# Nanobody variants against a Pseudomonas immunity protein

The target is an immunity protein from Pseudomonas: MSNINDIVNSESPRDVVLFIVRNKSISYPMLDRLYNRNGWVNIGNNLELLKLVHNMRLEGLIDNSDGGIKKGPNWKEPAFMAENKYTLE

The starting nanobody, numbered sequentially along its chain, is: DVQLVESGGGLVQAGGSLRLSCAASGFTSRDYIDYWGRQAPGKGREWVSGIESIGGFEAYASSVKGRFTISRDNAKNTLYLQMNNLKPEDTALYYCARLDFDSGNKEYWGQGTQVTVSS

The predicted pose of the binder on its target:
């Protein structure tokens, strides 16, 4: 089973967020910590992560209205899941 | 007709506290990120802290985390930065900014307020 750090380092932050929220929610502080421990790979810094999360909410990909980040009404599976790139679940 | 105006800067000794305010006027947007940046003399701009309008998620640069707190009073259309345990390296021109998603990601900036931390 692939760990989340491998996915963070290999996939866009947008696709990482889509993957994480597929069947659960994540808090913003926990998402922050995930990127911090991976050296802010592919995102640059926490302000850019905040911008990304807000844009994904505008697109309906996620919902953050109740204080966490969860699947939104327009959520869609990230392409790497359909490609079976990782050993998931 | 949109405007951001900072206030609350000043001279303070190391270890002290200041609270910055940023009054927003003329904006009609609902989806935005408000943030603080700073610029020390001879240095580039550095982001400090941000807060997004819907979920209220907060972000902090590592250099200020645990010492600075961002907040927003929506009734007053005012952004705040509480700065505690100030250090000489916090000396800079502090400015607020709004990234307005309803206006095509246009960014608006205030003129800044000076914070000077003496040793």
């Amino acid at each position: 089973m692939s760990n989340i750090n491998d996915i963070v380092n290999s996939e866009s932050p947008r696709d990482v967020v889509l993957f994480i929220v597929r069947n659960k929610s994540i808090s913003y502080p926990m998402l922050d910590r995930l990127y911090n421990r991976n050296g802010w790979v592919n995102i640059g810094n926490n302000l850019e992560l905040l911008k990304l999360v807000h844009n994904m909410r505008l697109e309906g990909l996620i919902d953050n209205s109740d204080g966490g980040i969860k699947k939104g009404p327009n959520w869609k599976e990230p392409a790497f899941m359909a490609e079976n790139k990782y050993t998931l679940e | 007709d949109v405007q951001l105006v900072e206030s609350g800067g000043g001279l303070v000794q190391a270890g002290g506290s200041l609270r910055l305010s940023c009054a927003a006027s003329g904006f009609t947007s609902r989806d935005y990120i408000d943030y603080w940046g700073r610029q020390a003399p001879g240095k580039g701009r550095e982001w400090v802290s941000g807060i997004e309008s819907i979920g209220g998620f907060e972000a902090y640069a590592s250099s200020v985390k645990g010492r600075f707190t961002i907040s927003r009073d929506n009734a007053k259309n005012t952004l705040y930065l509480q700065m505690n345990n100030l250090k000489p390296e916090d000396t800079a021109l502090y400015y607020c900014a709004r990234l307005d998603f309803d206006s095509g990601n246009k960014e608006y900036w205030g003129q800044g307020t000076q914070v000077t931390v003496s040793s």

Every structure and binding outcome here is computed by a predictive model rather than measured.

## Glu52Gly

Can the binder do without the side chain of Glu52, which reaches from its CDR2 loop to touch target Leu50 and hydrogen-bond to His54? Predicted affinity is lower, so the starting design remains the incumbent, the best so far. No reliable pose emerges, but glycine presumably forfeits both contacts.

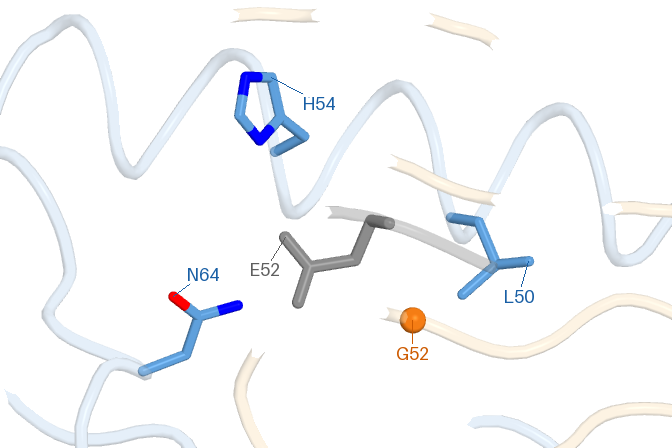
Glu52Gly, with the old side chain gray, the new residue orange, and target Leu50, His54 and Asn64 blue. Throughout, dashed lines are the polar contacts of just the one model drawn; some don't hold up in repeat predictions, and the text doesn't count them.

## Glu58Thr/Phe101Ser

In CDR2, Glu58 grazes target Tyr28, while Phe101 in CDR3 rests on target His54 and Leu58. What if both become smaller? Predicted affinity is much higher, and this mutant becomes the incumbent.

Ser101 keeps the Leu58 contact. Target His54 trades its contacts with binder Asp31 and Glu52 for packing with Ile33 and a hydrogen bond with Asn105. Binder Ile54 reaches target Asn64, while framework Lys65 loses its salt bridge to target Asp32. Removing the ring may let the loops settle around His54, though neither swap is tested alone.

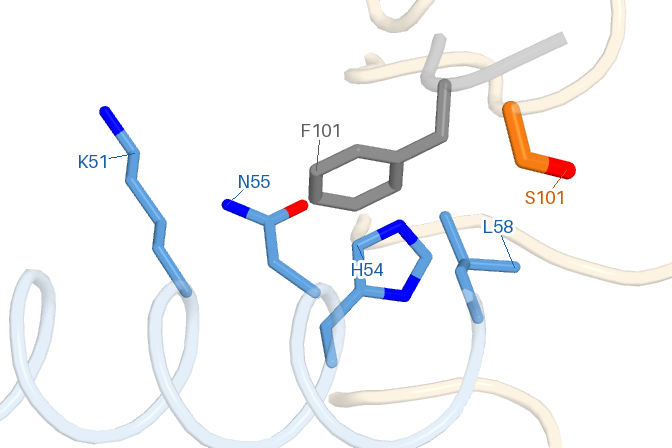
Phe101Ser beside target Lys51, His54, Asn55 and Leu58.

## Glu52Trp/Asn105Tyr

Glu52 now touches target Leu50 and hydrogen-bonds to Asn64, and CDR3's Asn105 bonds to target His54 and Asn55. Can aromatics take over? The mutant is far inferior by the score and cannot be placed with confidence. Either ring could disrupt hydrogen bonds or crowd the interface.

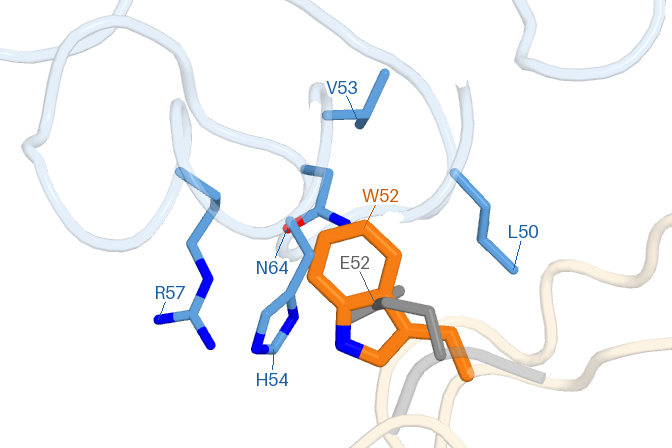
Glu52Trp among target Leu50, Val53, His54, Arg57 and Asn64.

## Phe57Trp/Glu107Asp

CDR2's Phe57 nestles against target Tyr28, Val53, Asn64, Gly67, Gly68 and Ile69, while CDR3's Glu107 has no steady partner. How do a larger ring and a shorter acid fare? Predicted affinity is much lower. Trp57 keeps the same neighbours and Asp107 only brushes target Lys51, so the contacts do not explain the drop.

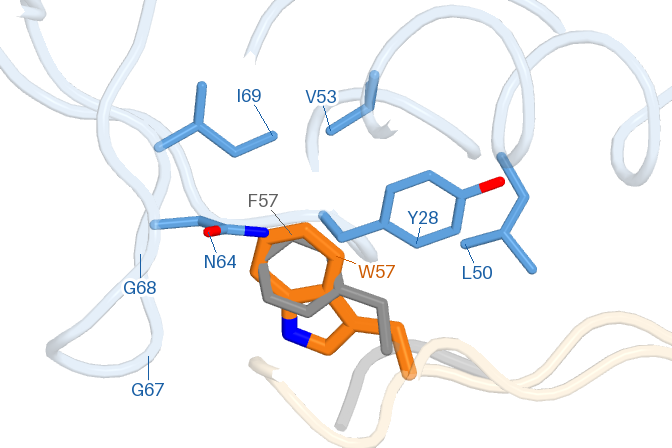
Phe57Trp with target Tyr28, Val53, Asn64 and Gly67 to Ile69.

## Glu52Asp

Can a shorter acid maintain Glu52's contacts with target Leu50 and Asn64? By the score, this mutant is inferior. Asp52 merely skims target Leu50, His54 and Asn64, suggesting that it lacks the reach in this setting.

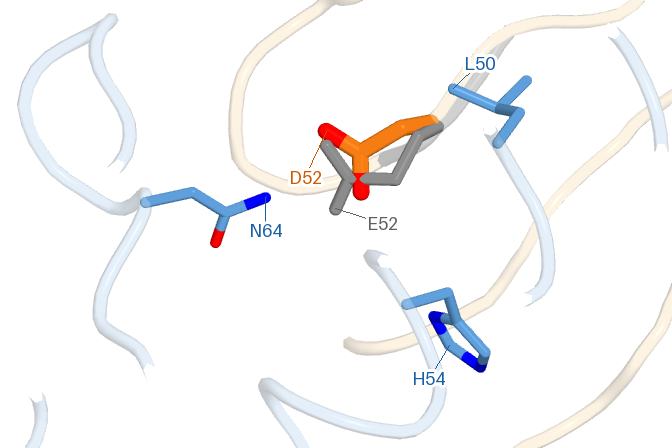
Glu52Asp near target Leu50, His54 and Asn64.

## Ile51Val/Gly55Glu

Binder Ile51 hardly meets target Leu50, and Gly55 only grazes target Asn64 and Gly67. What comes of changing both CDR2 residues? Predicted affinity falls steeply. Glu55 presses against Asn64, but binder Glu52 loses its hydrogen bond there, and Ile54 leaves target Asn64 and Ser65. The long acid may displace its neighbours, although Val51 could contribute.

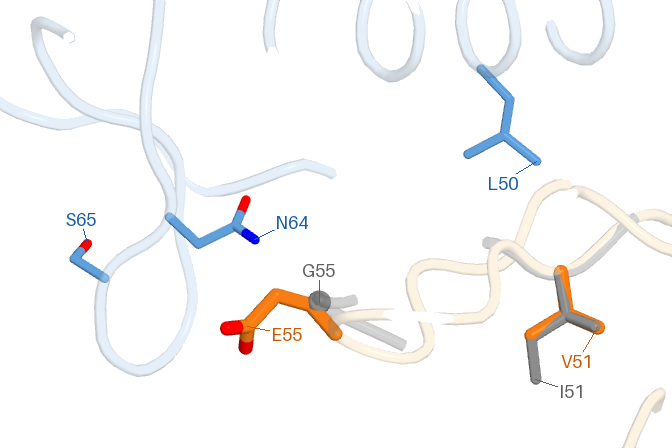
Ile51Val/Gly55Glu with target Leu50, Asn64 and Ser65.

## Gly50Ala/Ser101Leu

What does added hydrophobic bulk do at CDR2's Gly50, which lightly touches target Leu47 and Leu50, and at Ser101, which lies against target Leu58? The result is far inferior by the score, with no dependable pose. Space may be tight at either position.

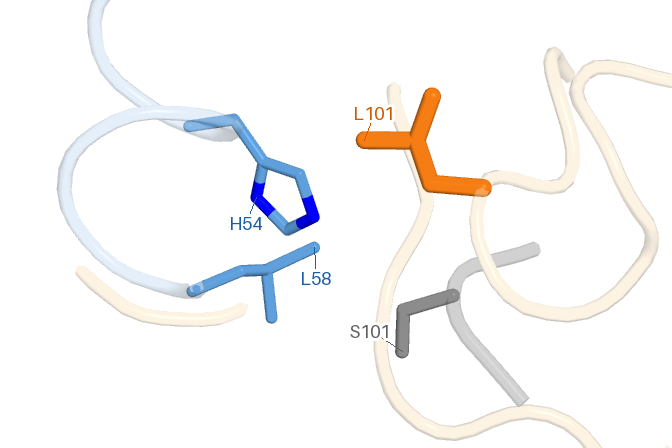
Ser101Leu beside target His54 and Leu58.

## Gly50Tyr/Phe57Val

Can the binder add a ring at Gly50, beside target Leu47 and Leu50, while giving up the one that Phe57 lays between target Tyr28 and the Gly67 loop? Predicted affinity is much lower, and the binding geometry is uncertain. Tyrosine may crowd the leucines, and valine is probably too small to replace phenylalanine.

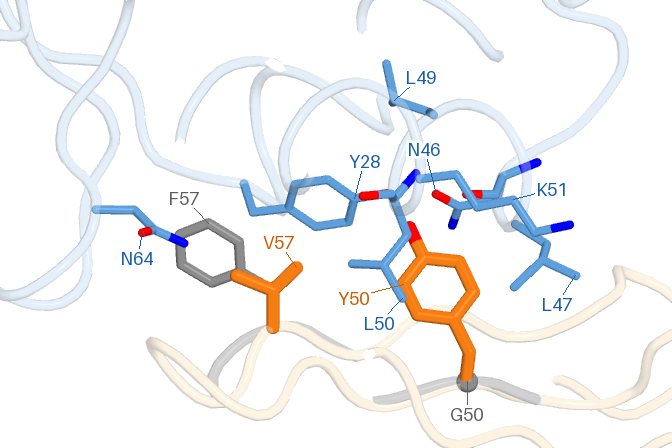
Gly50Tyr/Phe57Val laid onto the earlier design's pose, near target Tyr28, Leu47, Leu50 and Asn64.

## Glu52Phe/Glu107Trp

Glu52 engages target Leu50 and Asn64, whereas Glu107 makes no lasting contact. What if both acids become aromatic? This pair is far inferior by the score and yields no trustworthy pose. Phenylalanine cannot supply the hydrogen bond to Asn64, which may be part of the cost.

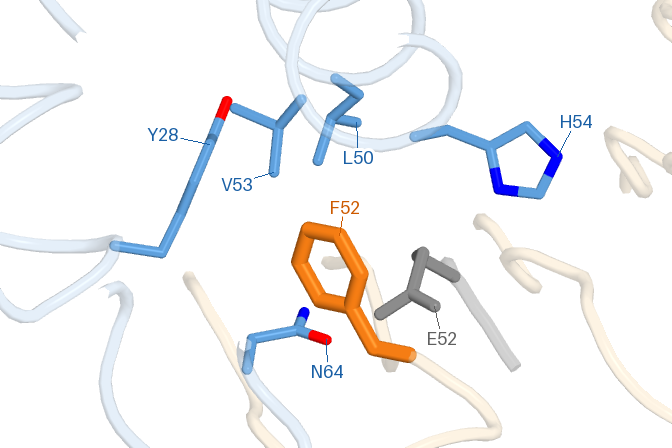
Glu52Phe among target Tyr28, Leu50, Val53, His54 and Asn64.

## Asp31Asn

In CDR1, Asp31 forms a salt bridge with target Arg57 and leans on Leu58. What happens without its charge? Predicted affinity is higher, and the swap joins the incumbent.

Asn31 still touches Leu58. Binder Ser101 leaves that leucine and replaces Asn105 in hydrogen-bonding to target His54. Lys65 regains its salt bridge to target Asp32, while Ile54 slips off target Asn64. The new arrangement apparently outweighs the lost charge pair.

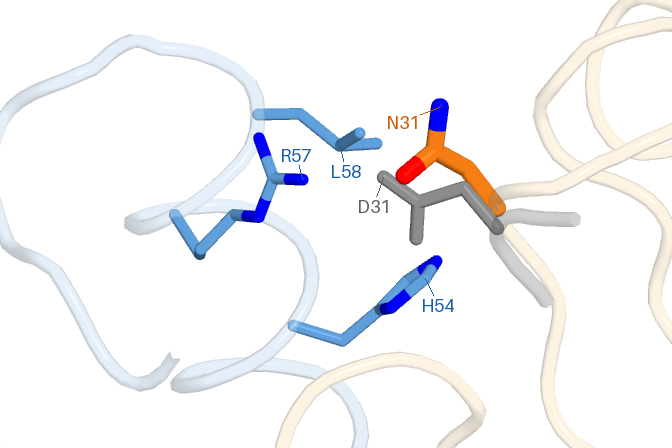
Asp31Asn with target His54, Arg57 and Leu58.

## Tyr35Thr/Gly55Ala

CDR1's Tyr35 has no consistent target contact, and Gly55 sits at the edge of target Asn64. How does shrinking one and enlarging the other turn out? The mutant is superior by the score, and both swaps carry forward.

Ala55 settles against Asn64, Thr35 grazes target Leu47, and Ile54 loses target Ser65. A methyl group may fill a gap too small for glutamate, but the gain could also come from Thr35.

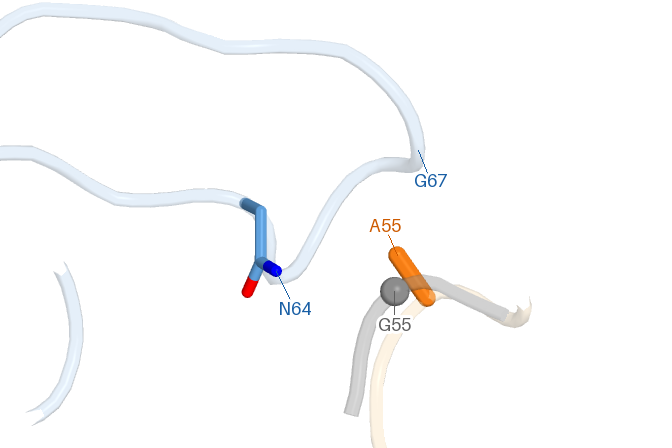
Gly55Ala beside target Asn64 and Gly67.

## Gly50Trp/Thr58Gly

Binder Gly50 faintly contacts target Leu47 and Leu50, as Thr58 does target Tyr28 and Leu50. Can bulk shift between them? Predicted affinity drops far below the incumbent's, with no convincing pose. Crowding at binder position 50 would fit the alanine and tyrosine mutants too, though Gly58 might also loosen the backbone.

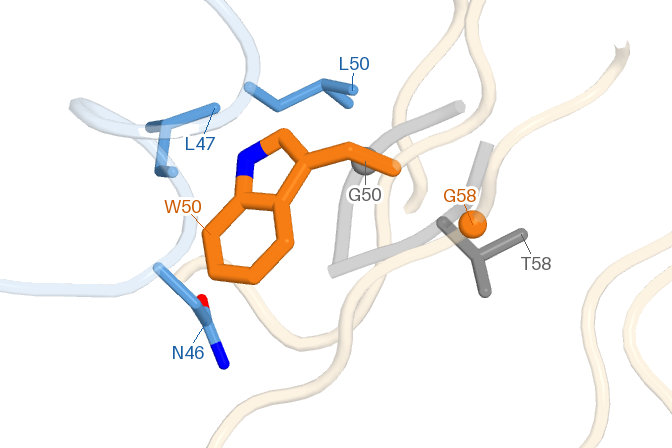
Gly50Trp/Thr58Gly near target Asn46, Leu47 and Leu50.

## Glu52Asp on the updated incumbent

Glu52 still touches target Leu50 and bonds to Asn64. How does aspartate compare now? Predicted affinity is about the same, and the incumbent stays.

Asp52 keeps Leu50 and hydrogen-bonds to target His54. Binder Ile54 gains target His54 and Leu58, and Leu99 gains target Lys51. However, Asn31 loses a hydrogen bond to target Arg57, and Phe57 leaves target Gly68. These shifts may cancel out, so a swap's cost seems to depend on its surroundings.

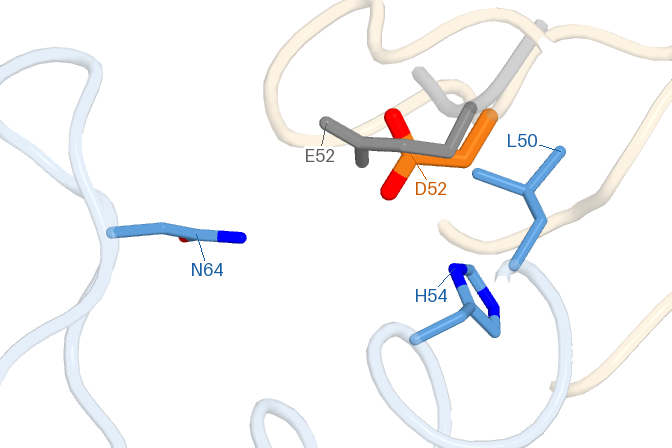
Glu52Asp with target Leu50, His54 and Asn64.

## Phe57Ile

Can a branched hydrophobe cover Phe57's patch of target Tyr28, Val53 and the loop from Asn64 to Ile69? The mutant is inferior by the score. Ile57 reaches only target Tyr28 and Leu50. Although Glu52 gains a bond to target His54 and Leu99 meets target Lys51, losing the ring's broad coverage probably matters more.

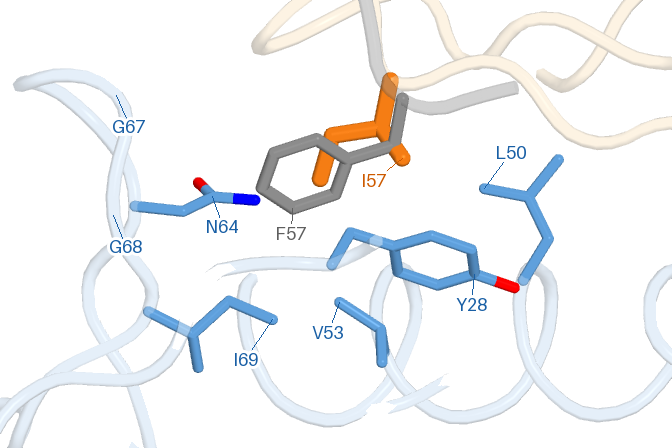
Phe57Ile with target Tyr28, Leu50, Val53, Asn64 and Gly67 to Ile69.

## Ile33Gln

CDR1's Ile33 lies along a target helix, against Leu50, Lys51 and His54. Does a polar side chain suit that spot? Predicted affinity is much lower.

Gln33 retains Lys51 and His54 but loses Leu50, and the binder also releases Asn31's bond to target Arg57 and Phe57's contact with target Gly68. New contacts from other binder residues to target Leu47 and His54 do not compensate. Hydrophobic cover for Leu50 is likely important here.

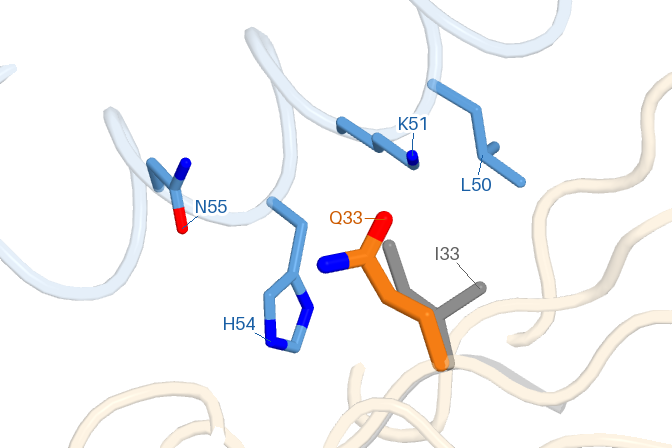
Ile33Gln beside target Leu50, Lys51, His54 and Asn55.

## Tyr32Leu

Does it matter if CDR1's Tyr32, which just brushes target His54, becomes leucine? The two designs are about level by the score, so the incumbent stays. Leu32 is equally peripheral, which probably explains the tolerance, and binder Ile54 picks up target Asn64.

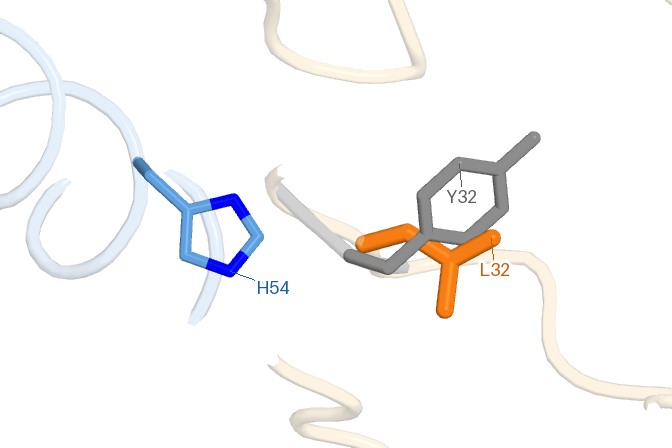
Tyr32Leu near target His54.

## Ile33Ser/Glu52Met

Ile33 covers target Leu50, Lys51 and His54, while Glu52 links target Leu50 and Asn64. What if the first turns polar and the second nonpolar? Predicted affinity is far lower, and no firm pose results. Serine plausibly gives up hydrophobic packing, and methionine a hydrogen bond.

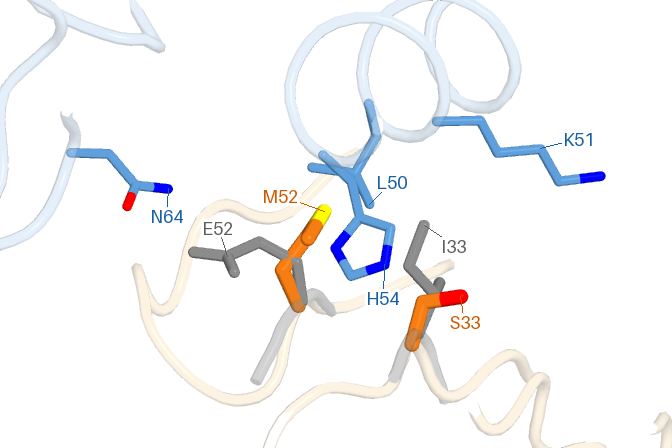
Ile33Ser/Glu52Met laid onto the earlier design's pose, with target Leu50, Lys51, His54 and Asn64.

## Phe57Leu/Thr58Lys

Phe57 spans target Tyr28, Val53 and the Gly67 loop, and Thr58 skims target Tyr28 and Leu50. How do leucine and lysine serve? By the score, they are inferior. Leu57 contacts only Tyr28 and Leu50, which Lys58 hardly touches. Binder Asn31, Ile33 and Ala55 lose their respective links to target Arg57, Leu50 and Asn64, suggesting a wider shift in fit.

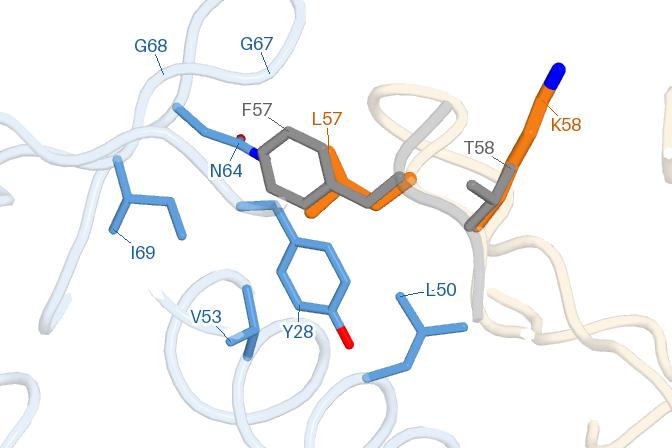
Phe57Leu/Thr58Lys with target Tyr28, Leu50, Val53, Asn64 and Gly67 to Ile69.

## Phe57Leu

What if leucine takes over that same Phe57 patch while Thr58 stays? Predicted affinity is again lower than the incumbent's. Leu57 meets only target Tyr28 and Leu50, while Asn31 loses target Arg57 and Ile33 loses target Leu50. Replacing the ring is enough to hurt, probably because the target loop is left uncovered.

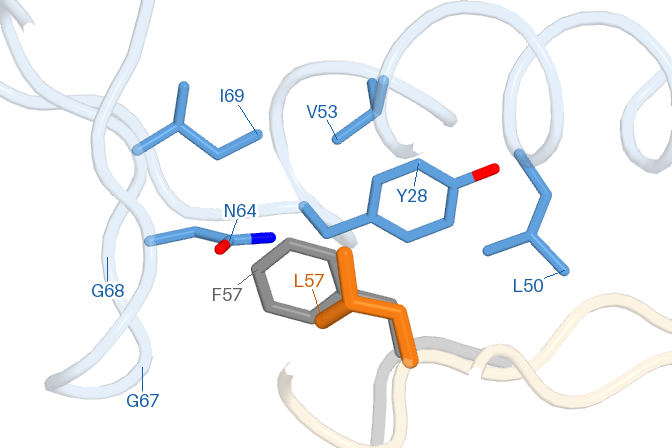
Phe57Leu with target Tyr28, Leu50, Val53, Asn64 and Gly67 to Ile69.

## What this target wants from a binder

The best design overall carries Asp31Asn/Tyr35Thr/Gly55Ala/Glu58Thr/Phe101Ser. Its interface is modelled with confidence, and its predicted affinity is much higher than the starting design's.

Its sequence is: DVQLVESGGGLVQAGGSLRLSCAASGFTSRNYIDTWGRQAPGKGREWVSGIESIAGFTAYASSVKGRFTISRDNAKNTLYLQMNNLKPEDTALYYCARLDSDSGNKEYWGQGTQVTVSS

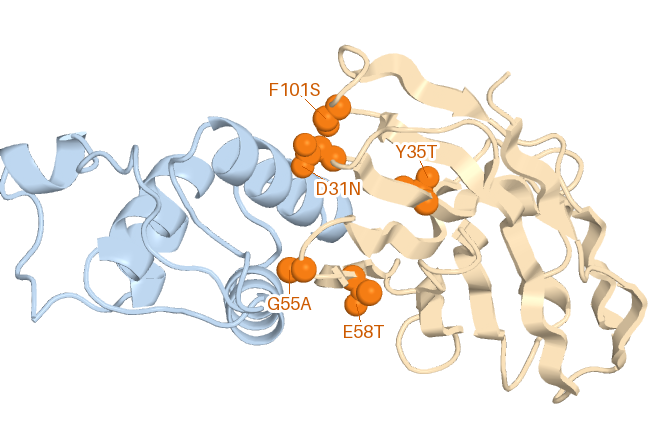
The whole final complex, with the target pale blue, the binder pale orange, and side chains that differ from the start as orange spheres.

The predictions favor hydrophobic anchors at binder positions 33 and 57. Ile33 covers the target helix at Leu50, Lys51 and His54, where polar glutamine does much worse. Phe57 spans target Tyr28, Val53 and the loop from Asn64 to Ile69, a loop that leucine and isoleucine miss. Binder Trp47 and Ala59, never varied, add packing around target Asn46.

Around the anchors, the predictions favor polar or compact side chains: Asn31 by target Arg57, Ser101 by target His54, and Ala55 against target Asn64, although the latter two arrive in paired swaps. Binder position 52 does best with an acid that can both touch target Leu50 and accept a hydrogen bond, and glutamate is more dependable than aspartate. Position 32 tolerates leucine.

The computed results argue against making position 33 polar, making 57 aliphatic, or stripping 52 to glycine. On the weaker evidence of paired swaps, they also discourage anything larger than glycine at 50, large hydrophobes at 52 or 101, glutamate at 55 and tryptophan at 57.